# Mutating a nanobody against an Oikopleura dioica GST N-terminal domain-containing protein

Target, the GST N-terminal domain-containing protein from Oikopleura dioica (possibly one domain of it): MSRSKLLLYGSASSSAARRVRAVLIYKNIEFEEIMIDIAKGDAKYKALVNPMGMVPAVKFPQSDSVLFESLPIMELINELYREKPILPKDPYELARCRQITEIVNSGMFQKPSIFKV

Starting nanobody, numbered sequentially along the chain rather than by an antibody scheme: QVQLVESGGGLVQAGGSLRLSCAASGSDVSDYNMGWYRQAPGKQRELVAAILTSGKLLYADSVKGRFTISRDNAKNTVYLQMNSLKPGDTAVYYCNLIKFGPYYTTWYWGQGTQVTVSS

Computed backbone of the complex, before any changes:
């Protein structure tokens, strides 16, 4: 039986999609990439996969769900494919990783707890 | 619980017609984007046709003009009318219902119905 592969909906110019692709390659996970023209828009993609029209989105081989947003996607990859972990296991350090990632993803610096009250 | 049951597949000669049915339960077909996909051996599952909640229809280029998707709300059923069938249309056909959430999309699938087009 042909085993379904992880599907990555991506774009060559998306840094968020590039980060997910990098994690897949680092963990040696087999995947197929479907390119979406996010600048022009893709009506079929919006109607059938992600109504926000953004990438990345991932369909995991054993799931009937397509997950959006690079951070939840990378976290789920890290949980499902345990070799070569990309996140710390310590809950405190994990929270710090997520806090820093939130600041970077927003494109804005928020009141970092270390530098402000 | 969403359940989708396909029927109407079979063996047909090239040039012939088939009508596939997808009976749904656990959700009203008028409330969700629904579609037909197909998968031939060794190939990825591909979109054939979709009917959106707006009534807008989408078709793969390879089936435009030959296939028609429709919906009967009273029977809670989606149909695929397949005309002018070609051997390249041979595949397992799957009905699909799509629920969008804020963080993910869930695809519900039937078990599939085989369509075989002989020359």
């Amino acid at each position: 039986m042909s085993r379904s592969k992880l599907l990555l909906y991506g774009s060559a110019s998306s840094s968020a999609a590039r980060r997910v692709r990098a994690v897949l390659i680092y963990k040696n996970i087999e995947f197929e990439e479907i390119m979406i023209d996010i600048a022009k828009g893709d009506a079929k993609y919006k109607a059938l996969v992600n109504p926000m029209g953004m990438v990345p989105a991932v369909k995991f081989p054993q799931s009937d769900s397509v997950l959006f947003e690079s951070l939840p996607i990378m976290e789920l990859i890290n949980e499902l494919y345990r070799e070569k972990p990309i996140l710390p296991k310590d809950p405190y350090e994990l929270a710090r990783c997520r806090q820093i990632t939130e600041i970077v993803n927003s494109g804005m610096f928020q009141k970092p707890s270390i530098f402000k009250v | 619980q969403v359940q989708l049951v396909e029927s109407g597949g079979g063996l047909v000669q090239a040039g012939g017609s088939l009508r596939l049915s997808c009976a749904a339960s656990g959700s009203d077909v008028s409330d969700y984007n629904m579609g037909w996909y197909r998968q031939a051996p060794g190939k990825q599952r591909e979109l054939v046709a979709a009917i959106l909640t707006s009534g807008k229809l989408l078709y793969a280029d390879s089936v435009k003009g030959r296939f028609t998707i429709s919906r009967d709300n009273a029977k809670n059923t989606v149909y695929l009318q397949m005309n002018s069938l070609k051997p390249g249309d041979t595949a397992v056909y799957y009905c699909n219902l799509i629920k969008f959430g804020p963080y993910y999309t869930t695809w519900y699938w039937g078990q599939g119905t085989q369509v075989t087009v002989s020359s």

All structures and changes in binding described here are computer predictions, not laboratory measurements.

Mutant 1. Y103G+T106R changes CDR3 of the starting nanobody, the first parent. Y103 makes a backbone-to-backbone hydrogen bond with target F68, and T106 hydrogen-bonds to target S65. Computed binding goes up, and this mutant becomes the parent. G103 keeps the backbone bond, which needs no side chain, while R106 rests against target D64. Binder F100 loses contact with target A47. A flexible glycine or a positive charge beside the aspartate could explain the gain.

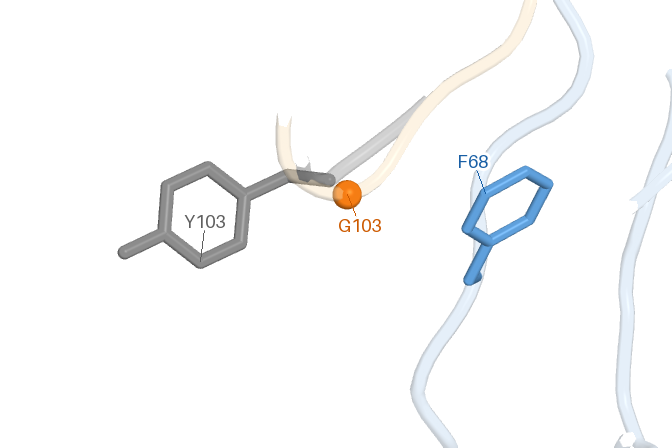
Y103G beside target F68, with the old side chain gray, the new one orange and the target's residues blue. In every panel, a dashed line is a polar contact in that particular model; the text follows the consensus of the predictions, so the two can differ.

Mutant 2. L58V+I98V+G103A+R106S starts from a parent whose L58 (CDR2) packs against target K44 and whose I98 (CDR3) meets target L48. G103 bonds to target F68, and R106 touches target D64. The modelled interaction gets much weaker. Both valines and the alanine keep these contacts, and binder A50 now reaches target L48, but S106 only grazes target D64 and S65. Losing the arginine's charge and reach may matter, though the other mutations could contribute.

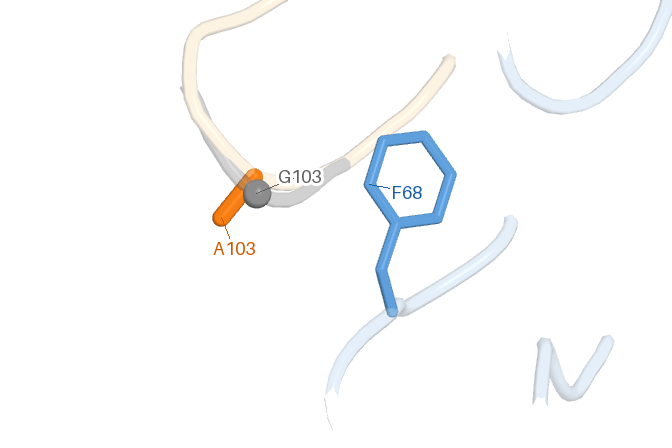
G103A next to target F68.

Mutant 3. In L58F+I98L+F100I+T105K, the first three positions pack against target K44, L48 and P51, respectively. T105 hydrogen-bonds to the backbone of target V49, pairs backbones with target V66, and packs against target V49 and F68. The mutant comes out far behind in the prediction, with no reliable binding pose. A long, charged lysine may fit poorly in the threonine's snug, largely nonpolar site, but no single mutation can be blamed.

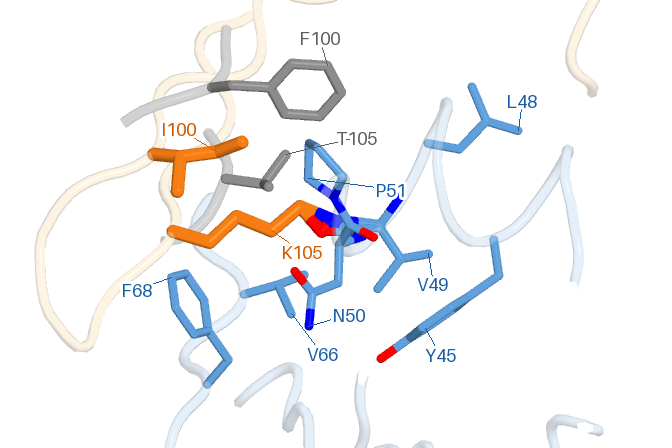
T105K and F100I among target residues including L48, V49, P51, V66 and F68.

Mutant 4. N33P+F100D replaces N33 in CDR1, which hydrogen-bonds to the backbone of target A47, and F100, which lies against target P51. The pair is predicted to be strongly deleterious, and the model cannot place the nanobody with confidence. Proline cannot donate the asparagine's hydrogen bond, and aspartate puts a charge where a nonpolar ring sat, so either could be responsible.

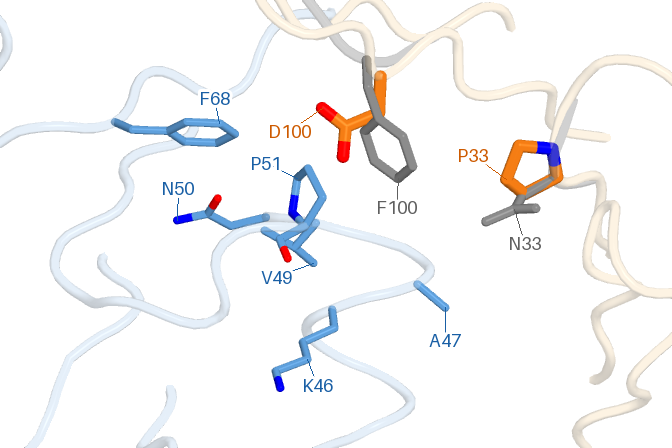
F100D and N33P laid onto the parent's pose, near target K46, A47, V49 and P51.

Mutant 5. L52I+F100H+G103R+Y104F alters L52 in CDR2, which touches target A47, and the CDR3 residues that meet target P51, F68 and L67, respectively. This is a poorer predicted binder. All those contacts survive, and H100 even adds a hydrogen bond to the backbone of target A47 and packing against target L48. The contacts do not explain the decline, and they show that an added hydrogen bond need not mean a gain.

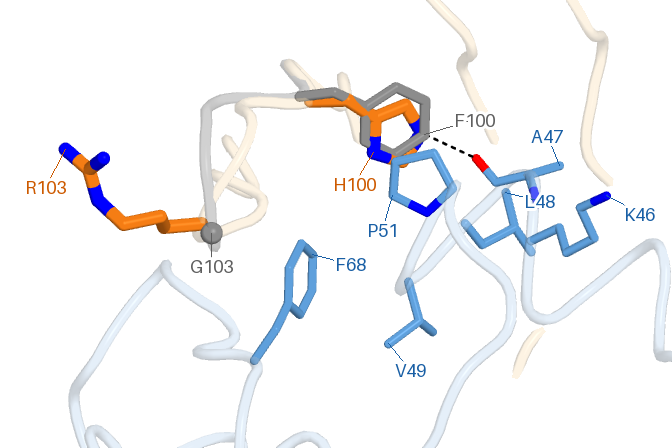
F100H and G103R with target A47, L48, P51 and F68.

Mutant 6. Y104I+R106K changes the tyrosine that packs against target L67 and the arginine that rests on target D64. Computed binding stays about level, so the parent is kept. I104 packs against target S65 instead, and K106 only brushes target D64 and S65. Framework Q44 of the binder stops packing against target E32. Position 104 apparently does not need an aromatic ring, and lysine preserves the charge at 106, although opposing effects could be cancelling.

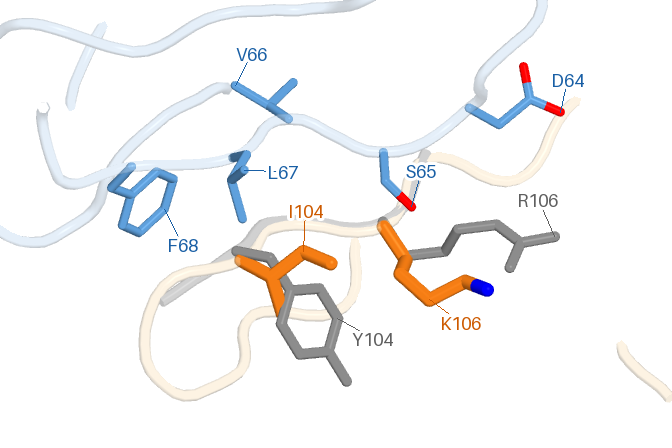
Y104I and R106K along target residues D64 to F68.

Mutant 7. Y104G+R106I changes the same residues, the partners of target L67 and D64. This time the mutant falls far behind in the prediction. Neither new residue makes much contact. Binder A50 reaches target L48, but G103 loses its backbone bond to target F68, and T105 no longer packs there. Consecutive glycines may leave CDR3 too loose to lie along the target strand, and the charge at 106 is gone as well.

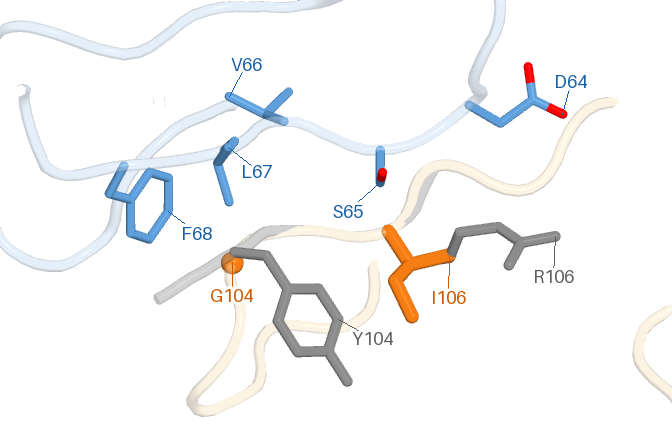
Y104G and R106I along target residues D64 to F68.

Mutant 8. I98P+Y104I replaces the isoleucine against target L48 and the tyrosine against target L67. The modelled interaction gets stronger, and this is the new parent. P98 still meets target L48, which binder A50 and F100 now also touch. I104 packs against target S65, and binder L58 reaches target A43. Y104I was part of neutral mutant 6, which points toward the proline, perhaps through stiffening CDR3. That mutant also carried R106K, however, so the credit is uncertain.

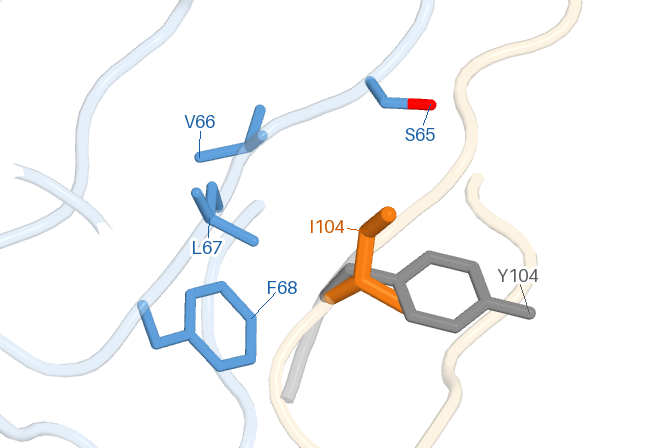
Y104I beside target S65, V66, L67 and F68.

Mutant 9. I104E+T105L changes the residue on target S65 and the threonine that hydrogen-bonds to target V49 and V66 and touches target F68. Computed binding drops sharply, and no dependable pose emerges. Leucine lacks the hydroxyl that can bond to the backbone of target V49. Glutamate brings a negative charge toward a strand that follows acidic target D64, which may add to the cost.

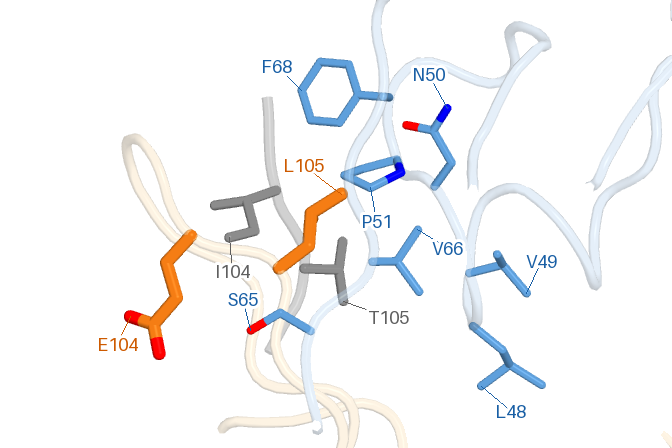
T105L and I104E near target V49, S65, V66 and F68.

Mutant 10. N96D+F100D+G103Q+T105L is confined to CDR3. In the parent, N96 grazes target L48, F100 packs against target L48 and P51, G103 bonds to target F68, and T105 bridges target V49 and V66. The result is a far poorer predicted binder whose position on the target is unresolved. Aspartates near the nonpolar target L48 are probably costly to bury, and the threonine hydroxyl is again missing.

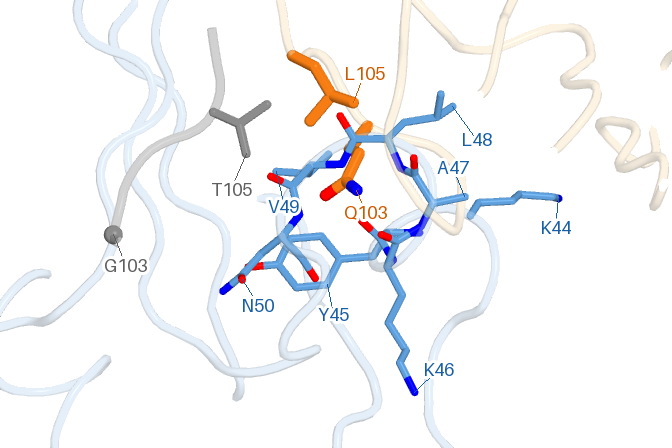
T105L and G103Q laid onto the parent's pose, with target residues K44 to N50.

Mutant 11. F100Y+R106V adds a hydroxyl to the ring lying on target L48 and P51, and replaces the arginine on target D64. The modelled interaction weakens greatly. Y100 hydrogen-bonds to the backbone of target A47 and keeps target P51, but leaves target L48. V106 scarcely reaches the target, and binder L58 loses target A43. As with histidine in mutant 5, a new bond at 100 accompanies a decline, though losing the arginine may matter more here.

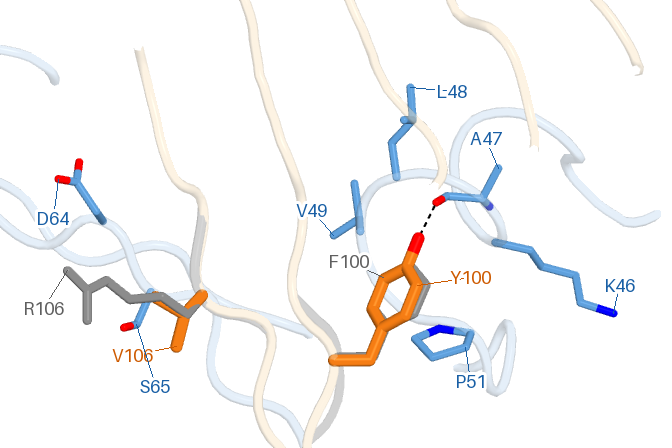
F100Y and R106V with target A47, L48, P51, D64 and S65.

Mutant 12. N33S+I104Y shortens the residue bonded to the backbone of target A47 and restores tyrosine in place of the isoleucine on target S65. Computed binding goes down. S33 touches target A47 without the hydrogen bond, and Y104 only skims the target strand. Binder F100 shifts from target L48 to A47, L58 loses target A43, and Y59 loses its backbone bond to target K44. Together the mutations seem to loosen the hold on the target helix.

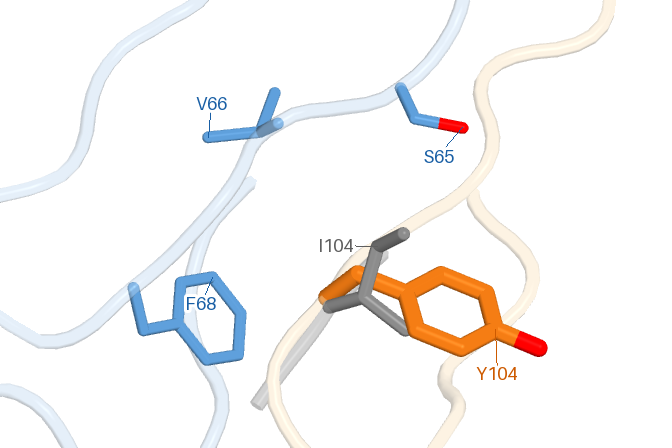
I104Y next to target S65, V66 and F68.

Mutant 13. D28T+S54D+L57T+N96M changes a CDR1 residue and two CDR2 residues with no steady target contact, along with N96, which just grazes target L48. The mutant comes out ahead in the prediction and becomes the parent. Positions 28, 54 and 57 still make no lasting contact, while M96 packs against target L48. A flexible, nonpolar side chain filling space beside that leucine is the likeliest explanation, though indirect effects of the others cannot be excluded.

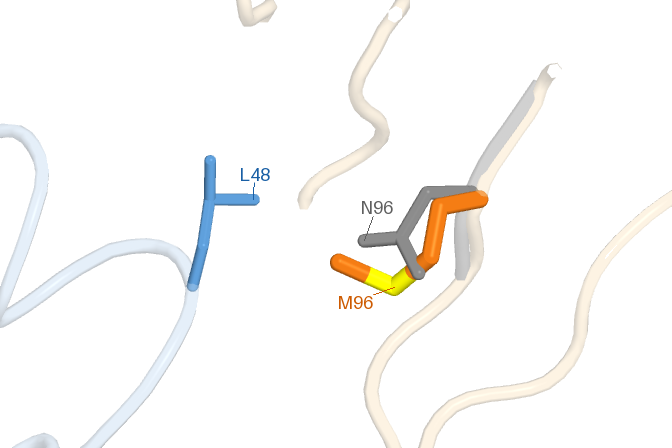
N96M beside target L48.

Mutant 14. L58Y+W107N replaces L58, which lies against target A43 and K44, and W107 of CDR3. The tryptophan hydrogen-bonds to the backbone of target L48, packs against target V49, K59 and V66, and pairs backbones with target D64. The combination is predicted to be deleterious. Y58 keeps the leucine's contacts, but N107 retains only the backbone pairing. Binder Y37 loses target L48, and Y59 its bond to target K44. Removing the large indole ring is the probable cause.

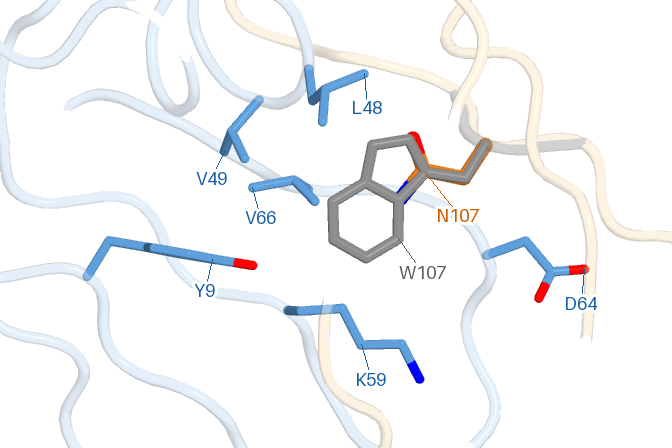
W107N among target Y9, L48, V49, K59, D64 and V66.

Mutant 15. N33M+R106S changes the asparagine bonded to target A47 and the arginine, which in this parent only brushes target D64 and S65. Computed binding falls steeply, leaving no trustworthy pose. Methionine cannot reproduce the asparagine's hydrogen bond. The arginine may also help through its charge, which can act without close contact.

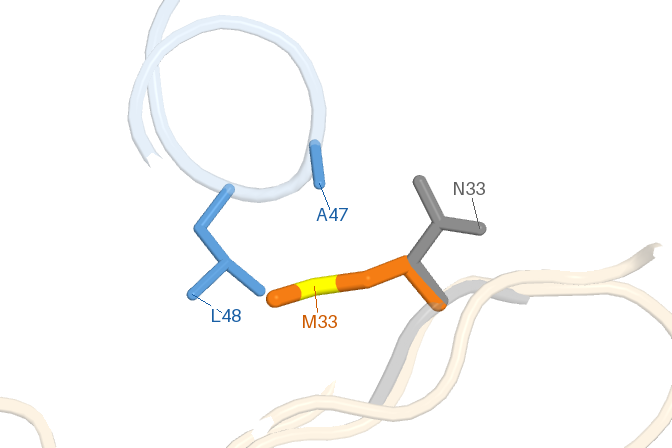
N33M laid onto the parent's pose, near target A47 and L48.

Mutant 16. L52D+G103R puts charges in place of the leucine on target A47 and the glycine bonded to target F68. The mutant is a poorer predicted binder. R103 keeps the backbone bond, but D52 has no steady contact. Binder W107 gains packing against target D64, while Q44 and Y59 lose their hydrogen bonds to target E32 and K44. Aspartate is probably a poor partner for the alanine's methyl group, though G103R also appeared in the decline of mutant 5.

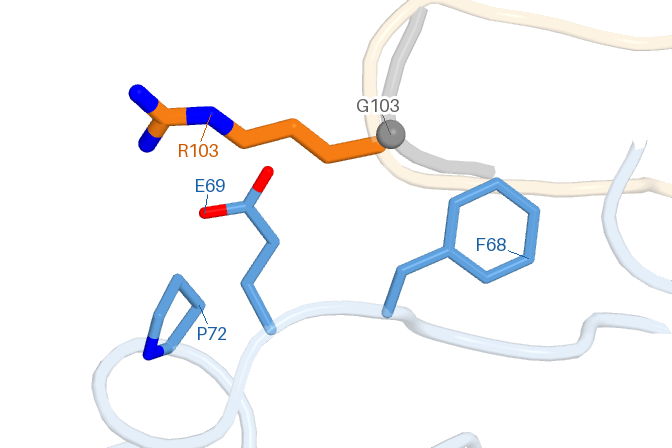
G103R near target F68, E69 and P72.

Mutant 17. G101A+I104L+T105I+R106Y reworks CDR3, where G101 grazes target F68, I104 packs against target S65, T105 bridges target V49 and V66, and R106 lies near target D64. The modelled interaction gets much weaker. A101 and L104 make little or no contact, while Y106 packs against target D64 and S65. I105 keeps the backbone pairing and packs against target V49, V66 and F68, but loses the hydrogen bond to V49. The extra packing apparently cannot offset the losses, which include the hydroxyl and the charge.

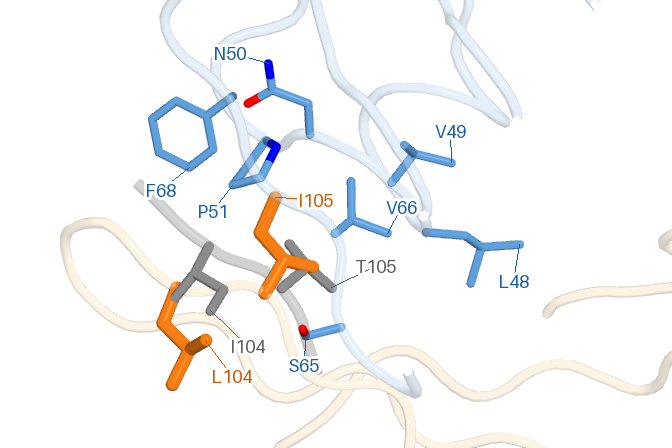
T105I and I104L near target V49, S65, V66 and F68.

The best design overall is mutant 13, a far better predicted binder than the starting nanobody, with a confidently modelled interface. It carries Y103G+T106R, I98P+Y104I and D28T+S54D+L57T+N96M.

Final sequence: QVQLVESGGGLVQAGGSLRLSCAASGSTVSDYNMGWYRQAPGKQRELVAAILTDGKTLYADSVKGRFTISRDNAKNTVYLQMNSLKPGDTAVYYCMLPKFGPGITRWYWGQGTQVTVSS

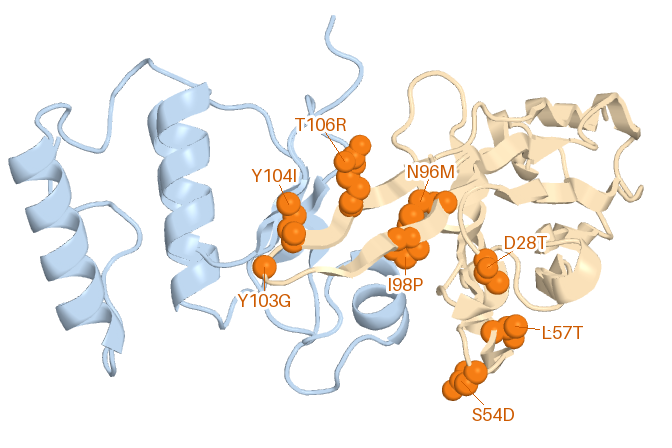
The final complex, with the target pale blue, the binder pale orange and the side chains that differ from the start as orange spheres.

The predictions favor a binder that grips both the target helix around A43 to V49 and the target stretch from D64 to F68. Every mutant combined several mutations, so the preferences at individual positions are inferences.

On the helix, the predictions favor nonpolar packing around target L48, supplied by binder M96, P98 and F100 together with Y37, L47 and A50. Binder L52 and L58 cover target A47, A43 and K44. Asparagine suits binder position 33, where it hydrogen-bonds to the backbone of target A47.

Along the strand, binder positions 103, 105 and 107 pair backbones with target F68, V66 and D64. The favored residues are glycine at 103, isoleucine at 104, threonine at 105, a positively charged residue at 106 and tryptophan at 107. The threonine and tryptophan also hydrogen-bond to the backbone of the target helix, tying the two surfaces together.

The predictions argue against aspartate at binder positions 52, 96 and 100, polar rings at 100, and glycine or glutamate at 104. They also argue against giving up the amide at 33, the hydroxyl at 105, the charge at 106 or the indole at 107.